Interviewer: A phenylalanine stands out on a loop beside the strands of this site. It belongs to a VOC domain-containing protein from Deinococcus, and our binder is a nanobody, numbered sequentially along its chain.

Target: MSDAARIGTVIVLTRDVKASRAFYADLLGLPVLSDEFGMVTLDAGVPLLLHPAETPQASRGSVNLQFTVPDVDDLTRRIAQAGLTILTPPRDMEYGVREAEVLDPDGHAVFLAQPL

Starting binder: DVQLVESGGGSVQAGGSLRLSCAASGKASDLLMMGWFRQAPGKEREGVAAGLAAIDSDYYADSVKGRFTVSLDNAENTVYLQMNSLKPEDTALYYCAAFFIRKDSSGRNKITVYWGQGTQVTVSS

Computed backbone of the complex, before any changes:
């Protein structure tokens, strides 16, 4: 048993919980755990909570989420078809993943990594 | 397991105030949030106000903003609802709810919700 701290919940501020849910649940496939009180909690291995905010500041390279995905090419294609921004298309990285960088609906940078 | 004990309901004239409280008994690690729902006769149950355990951030339904204040005491696993400037349309059965993050048998996260029995709030004009 560990006495170390652990990530309990990751909170993503969003001006549009519905659009954010579409990205994280419908596109990324995260299971929805709760949709109550104007907030959505998803299962990203740890709870990921989409919290309404009027003017969220986009994460700008300080702290970013990276999701392991089974098919980064297909996912990136679907994200682009949904009208969202692809900052860096999928490419093979020297550290053993095929990785893309996209923006969620609030402009938060999100990394998508497929193990090689 | 976890049991919720509500109190503070009652009858009041329009413009009056009431304070609801709800305490969660038992071991309450992994609390995500506690909050209040209400249901008036013939209407859908609606979320009223909630406090998050991990961050000092509260939710309020638009219909109660500025009039209701929710507070969550993490140390006592107790949520309060201060209801000011009450209106007849606030008349409802108010339920406390506590949301816990648990693991299912496969080790995946799930939300387990515990509910109070409800306490009646009646606001006469």
């Amino acid at each position: 048993m560990s006495d170390a701290a652990r990530i309990g919940t990751v909170i993503v501020l969003t001006r549009d919980v519905k659009a954010s849910r579409a990205f994280y649940a419908d596109l990324l496939g995260l299971p929805v755990l709760s949709d109550e009180f104007g907030m959505v909690t998803l299962d990203a291995g740890v709870p990921l909570l989409l919290h309404p905010a009027e003017t969220p500041q986009a994460s700008r390279g300080s702290v970013n989420l990276q999701f392991t995905v089974p098919d980064v090419d297909d996912l990136t294609r679907r994200i682009a078809q949904a009208g969202l921004t692809i900052l860096t298309p999928p490419r093979d990285m020297e550290y053993g993943v095929r990785e893309a960088e996209v923006l969620d609906p609030d402009g938060h940078a999100v990394f998508l990594a497929q193990p090689l | 397991d976890v049991q919720l004990v509500e109190s503070g309901g009652g009858s009041v004239q329009a413009g009056g105030s009431l304070r609801l409280s709800c305490a969660a008994s038992g071991k309450a690690s992994d609390l995500l949030m506690m909050g209040w729902f209400r249901q008036a006769p013939g209407k859908e149950r609606e979320g009223v106000a909630a406090g998050l355990a991990a961050i000092d951030s509260d939710y309020y339904a638009d219909s109660v903003k500025g009039r209701f204040t929710v507070s969550l005491d993490n140390a006592e696993n107790t949520v309060y609802l201060q209801m000011n400037s009450l209106k007849p349309e606030d008349t409802a059965l108010y339920y406390c709810a506590a949301f816990f993050i648990r693991k299912d048998s496969s080790g995946r996260n799930k939300i387990t919700v515990y509910w109070g029995q409800g306490t009646q709030v009646t606001v006469s004009s």

What surrounds that ring?

Designer: Target Phe37 meets binder Met33, Ala50, Tyr59, Phe99 and the binder's own Phe37. All structures and binding effects here are computed and have not been tested experimentally.

Interviewer: What's the binding verdict on the binder mutations Leu32→Val + Ile111→Tyr?

Designer: Much weaker predicted binding. Leu32 originally grazes the target, while Ile111 rests against target Leu33. The mutant has no reliable modelled placement, so its contacts can't tell us why.

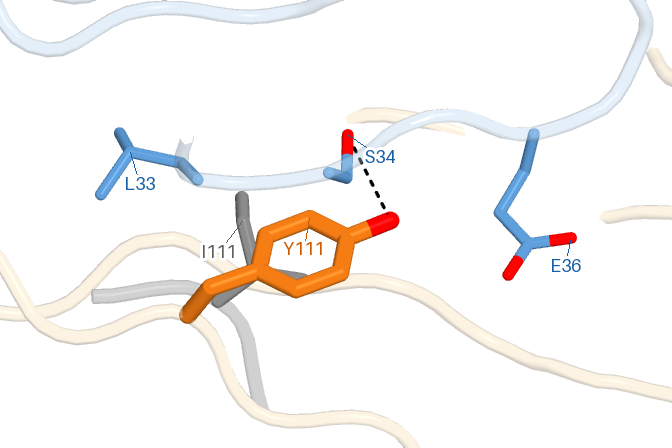
Ile111→Tyr near target Leu33, Ser34 and Glu36, with the old side chain gray, the new one orange and target residues blue. Here and below, any dashes link polar atoms that lie close in one sampled model; the text goes by what most predictions agree on, which may be fewer bonds.

Interviewer: Does Leu32→Ile + Ile101→Thr gain or lose affinity?

Designer: It loses predicted affinity. Ile32 stays marginal, and Thr101 keeps the contact with target Pro47, though a smaller, polar side chain may suit that nonpolar ring less. Binder Leu52 also replaces Ser57 in packing against target His51.

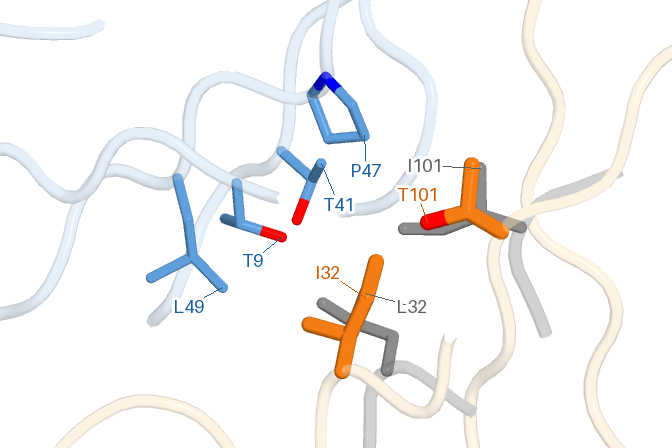
Leu32→Ile + Ile101→Thr near target Thr9, Thr41, Pro47 and Leu49.

Interviewer: Does Leu52→Phe + Ser57→Asn damage binding?

Designer: It does, in the prediction. Phe52 adds target Phe37 to its Met39 contact, and Asn57 preserves the hydrogen bond to target His51. But binder Phe37 loses target Glu36, and binder Asn109 loses its backbone bond to target Asp43. The added bulk may shift the fit.

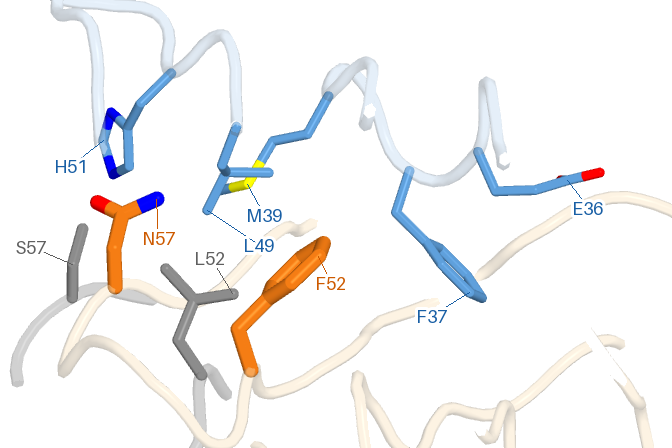
Leu52→Phe + Ser57→Asn near target Phe37, Met39 and His51.

Interviewer: Should we expect improvement from Leu32→Asp + Tyr59→Trp?

Designer: No, expect a decline. Trp59 keeps tyrosine's contacts with target Phe37 and Gly38 and adds a hydrogen bond to the Phe37 backbone. Asp32 loses leucine's light touch on target Thr9, Thr41 and Leu49. A charge beside that partly nonpolar patch could be costly, but neither mutation is isolated.

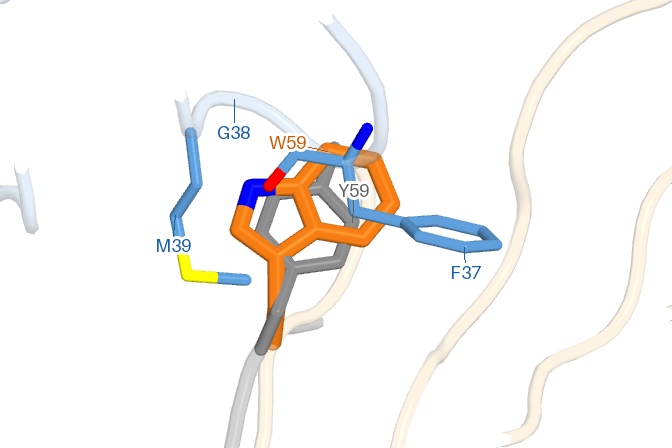
Tyr59→Trp near target Phe37, Gly38 and Met39.

Interviewer: What's the verdict on Ala28→Gly + Lys110→Val?

Designer: No real predicted change. Position 28 makes no lasting contact either way, and valine, like lysine, only brushes target Leu33. The starting design remains the baseline.

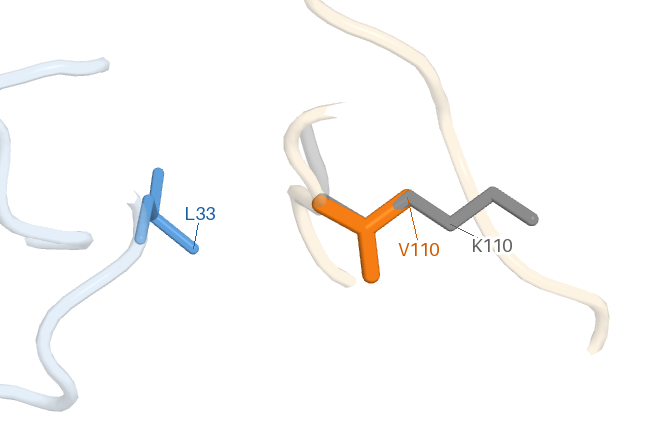
Lys110→Val near target Leu33.

Interviewer: Does Ile101→Val + Lys110→Val gain or lose affinity?

Designer: Neither; predicted affinity is conserved. Val101 still lies against target Pro47, and position 110 stays peripheral. Valine retains isoleucine's branched, nonpolar character, which seems sufficient here.

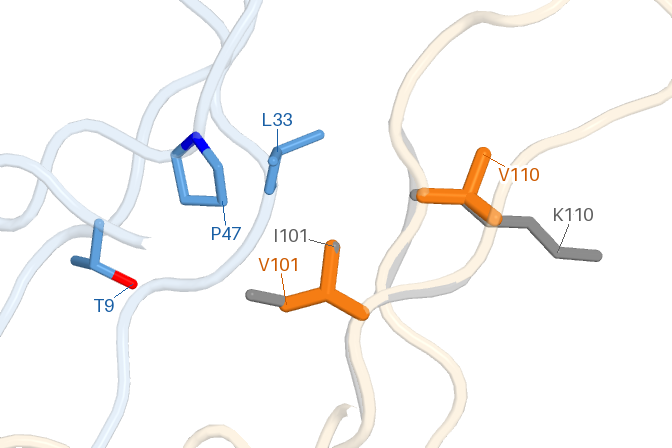
Ile101→Val + Lys110→Val near target Leu33 and Pro47.

Interviewer: Does Tyr59→Val + Asn109→Tyr damage binding?

Designer: It doesn't; modelled binding is stable. Val59 keeps target Phe37 and exchanges Gly38 for Met39 and Pro52. Tyr109 gives up asparagine's side-chain hydrogen bonds to target Asp43 and Gly45, keeps the backbone bond to Asp43, and spreads over Leu33, Val46 and Pro47. Packing may compensate for the lost bonds.

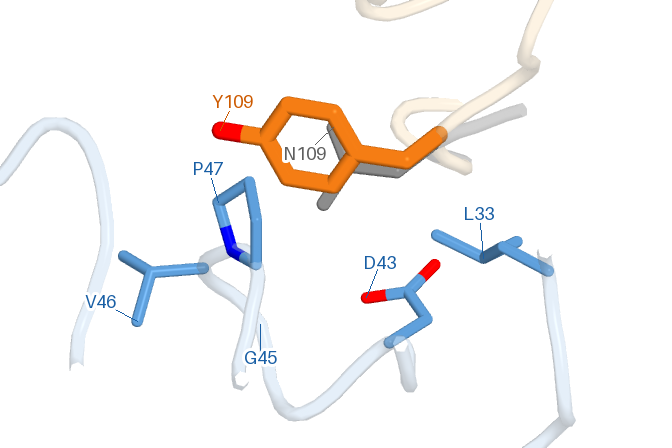
Asn109→Tyr near target Leu33, Asp43, Gly45, Val46 and Pro47.

Interviewer: Should Gly35→Ser + Phe99→Tyr improve the binder?

Designer: No, a decline is predicted. Ser35 presses more closely than glycine on target Phe37. Tyr99 gains a hydrogen bond to target Glu36 but leaves that ring, while binder Phe37 loses Glu36 and Tyr59 loses target Gly38. The new bond apparently doesn't repay the disturbed packing.

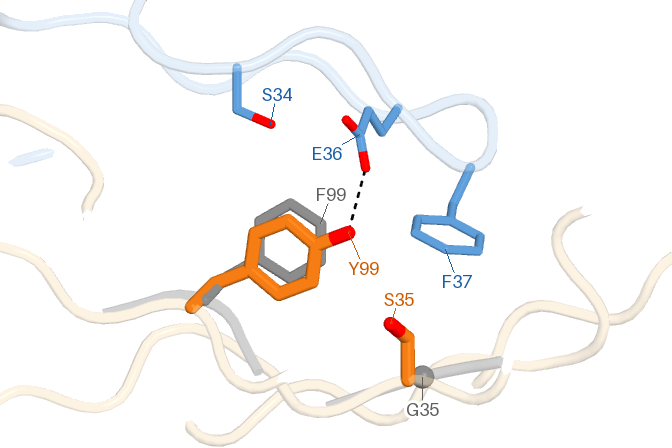
Gly35→Ser + Phe99→Tyr near target Ser34, Glu36 and Phe37.

Interviewer: What's the verdict on Met33→Thr + Ala50→Gly?

Designer: Weaker predicted binding. Both original residues sit against target Phe37. Thr33 still does, but Gly50 hardly reaches it, and binder Ser57 loses its packing with target His51. Shrinking both side chains probably leaves the phenylalanine less snugly enclosed.

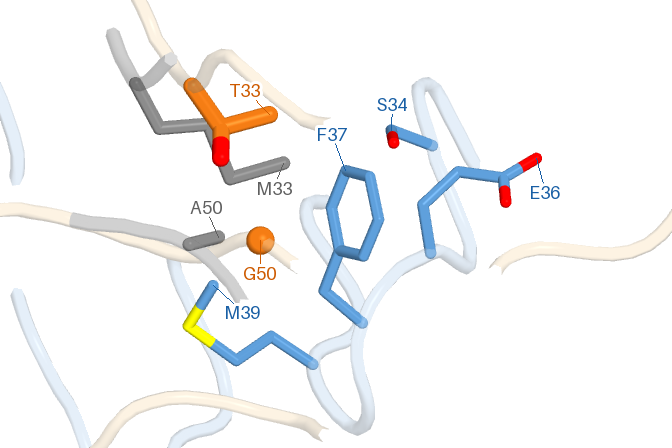
Met33→Thr + Ala50→Gly near target Glu36, Phe37 and Met39.

Interviewer: Does Asp30→Arg + Ile55→Met gain or lose affinity?

Designer: It gains predicted affinity and becomes the baseline. Asp30, in CDR1, only skims target Arg6. The longer arginine lies along target Gly8 and hydrogen-bonds to its backbone and to Thr9. Met55 keeps isoleucine's contact with target Ile11. Elsewhere, binder Lys103 bonds to the target Gly45 backbone, and Ile111 reaches target Thr41. The arginine's bonds are a plausible explanation, but the credit belongs to the pair.

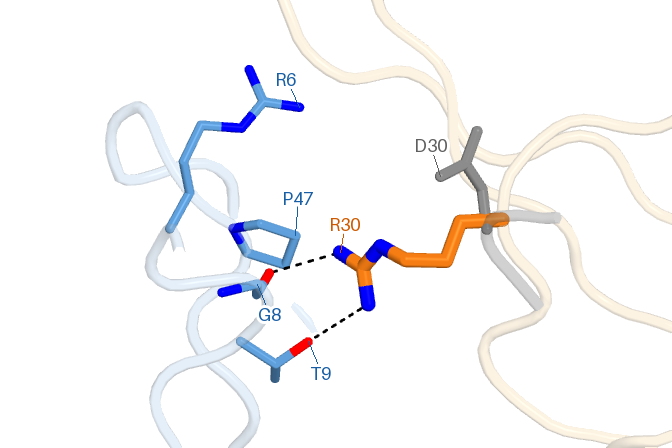
Asp30→Arg near target Arg6, Gly8 and Thr9.

Interviewer: Does Leu32→Ile + Met55→Glu damage binding?

Designer: It does; predicted binding suffers. In this baseline Leu32 contacts target Thr41, which Ile32 fails to hold. Glu55 still meets target Ile11, but brings a charge to a hydrophobic partner. Either could contribute.

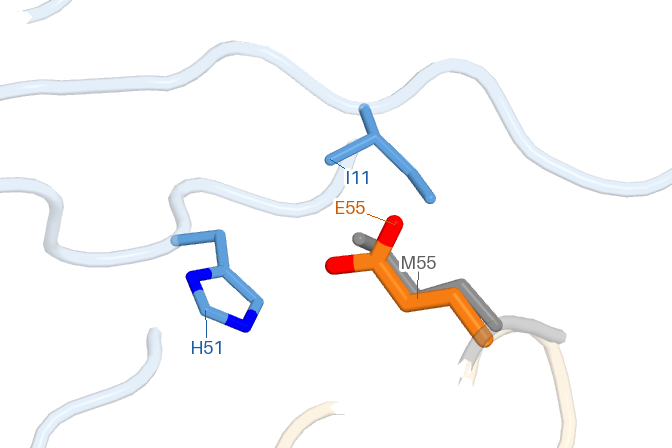
Met55→Glu near target Ile11 and His51.

Interviewer: Should we expect improvement from Met55→Leu + Ile101→Tyr?

Designer: No, expect a steep decline. Leu55 and Tyr101 keep their respective target partners, Ile11 and Pro47. However, binder Arg30 loses its bond to Thr9, and Leu32 and Ser57 lose packing against Thr41 and His51. Such scattered losses suggest a shifted binder, perhaps because tyrosine is too large here.

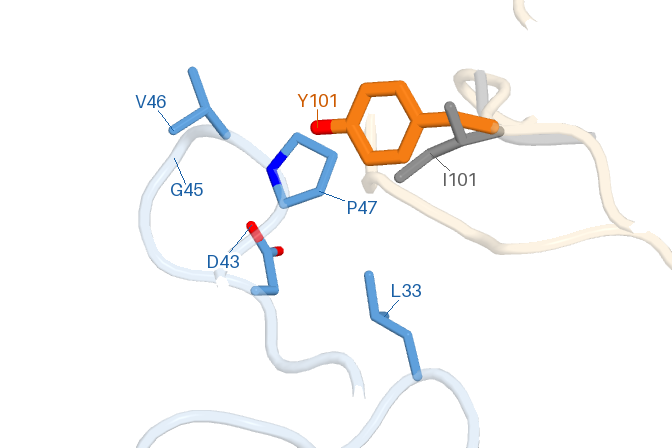
Ile101→Tyr near target Leu33, Asp43, Val46 and Pro47.

Interviewer: What's the verdict on Leu52→Trp + Phe99→Asn?

Designer: Far weaker predicted binding. Leu52 touches target Leu49 in this baseline, and tryptophan extends to Phe37 and Met39 too. Asn99 hydrogen-bonds to target Glu36 but abandons phenylalanine's packing against Glu36 and Phe37. Binder Leu32 and Ile111 also lose target Thr41. As before, mutants that enlarge 52 or pull 99 off the ring fare poorly.

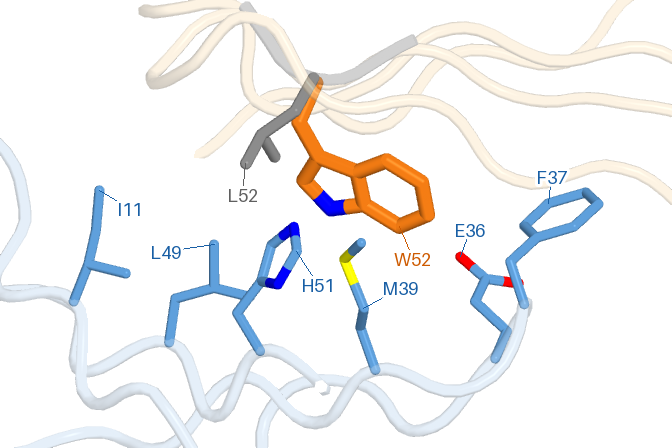
Leu52→Trp near target Phe37, Met39 and Leu49.

Interviewer: Does Ala54→Val + Lys110→Val gain or lose affinity?

Designer: It gains in the prediction, and both mutations join the baseline. Ala54, in CDR2, grazes target Ile11, while valine also brushes Thr9 and Leu49. Position 110 has no persistent contact before or after. Lys110→Val appeared in two neutral mutants, which hints at better filling by Val54, but these faint contacts don't settle it.

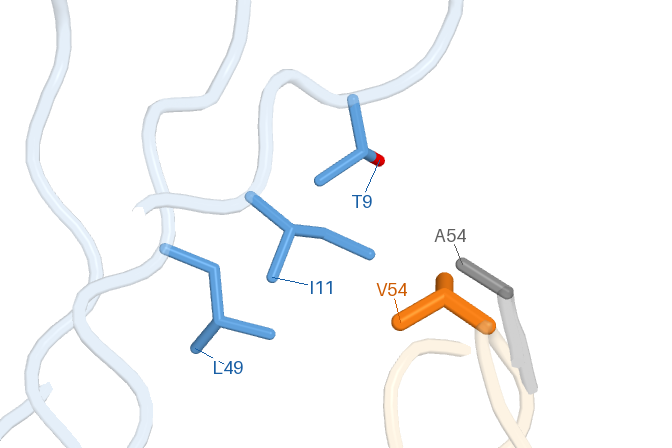
Ala54→Val near target Thr9, Ile11 and Leu49.

Interviewer: Does Phe100→Tyr + Ile101→Val damage binding?

Designer: It doesn't; predicted binding holds. Neither ring at 100 engages the target. Val101 loosens the contact with target Pro47, and binder Leu32 loses target Thr41, without evident cost. The baseline stays.

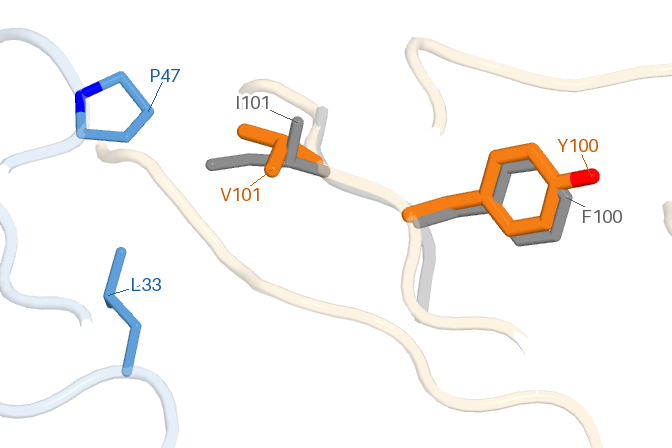
Phe100→Tyr + Ile101→Val near target Leu33 and Pro47.

Interviewer: Should Leu32→His + Phe100→Tyr improve the binder?

Designer: No, expect no meaningful change. His32 replaces leucine's packing against target Thr41 with a hydrogen bond, and Tyr100 remains uninvolved. Threonine offers both a methyl and a hydroxyl, so it may accept either partner.

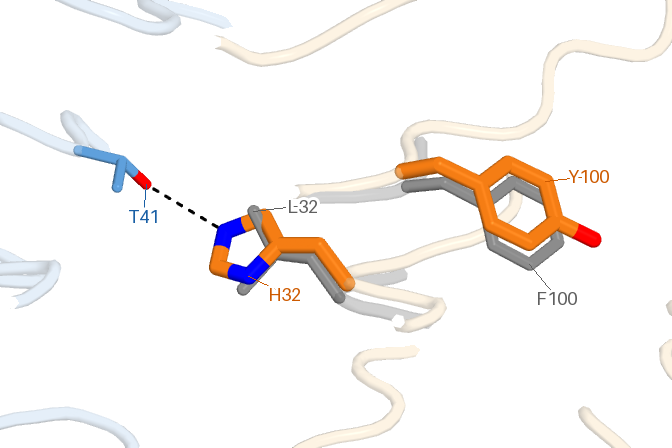
Leu32→His + Phe100→Tyr near target Thr41.

Interviewer: Which design comes out best overall?

Designer: The one carrying Asp30→Arg + Ala54→Val + Ile55→Met + Lys110→Val. Its predicted binding is far better than the starting design's, with moderate confidence in the modelled interface.

Final binder: DVQLVESGGGSVQAGGSLRLSCAASGKASRLLMMGWFRQAPGKEREGVAAGLAVMDSDYYADSVKGRFTVSLDNAENTVYLQMNSLKPEDTALYYCAAFFIRKDSSGRNVITVYWGQGTQVTVSS

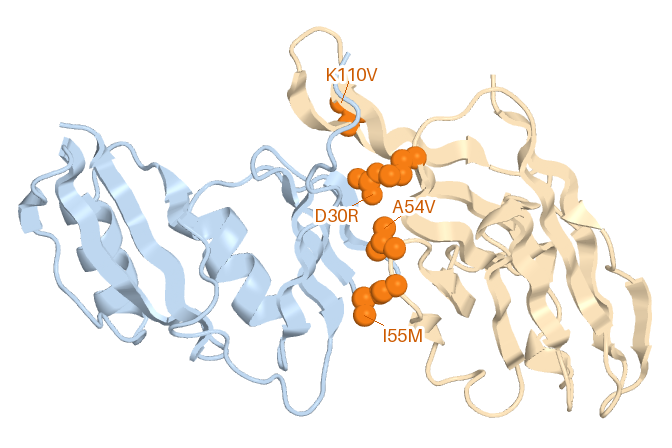
The final complex, with the target pale blue, the binder pale orange and side chains that differ from the start as orange spheres.

Interviewer: What does this target want from a binder?

Designer: The predictions favor a close, largely nonpolar enclosure for target Phe37, built from binder Met33, Phe37, Ala50, Tyr59 and Phe99. Around target Ile11, Met39 and Leu49, they favor moderately sized hydrophobic residues: Leu52, Val54 and Met55. Target Pro47 suits isoleucine or valine at 101, and target Leu33 and Thr41 are met by Ile111.

The favored design adds hydrogen bonds from Arg30 to target Gly8 and Thr9, Ser57 to His51, Lys103 to Gly45, and Asn109 to Asp43 and Gly45. Binder positions 28, 100 and 110 appear tolerant.

Since the mutations came in pairs, the cautions are inferences. Avoid large rings at 52, 101 and 111, acidic residues at 32 and 55, and shrinking 33 and 50 together. Above all, the predictions discourage trading packing against target Phe37 for a hydrogen bond.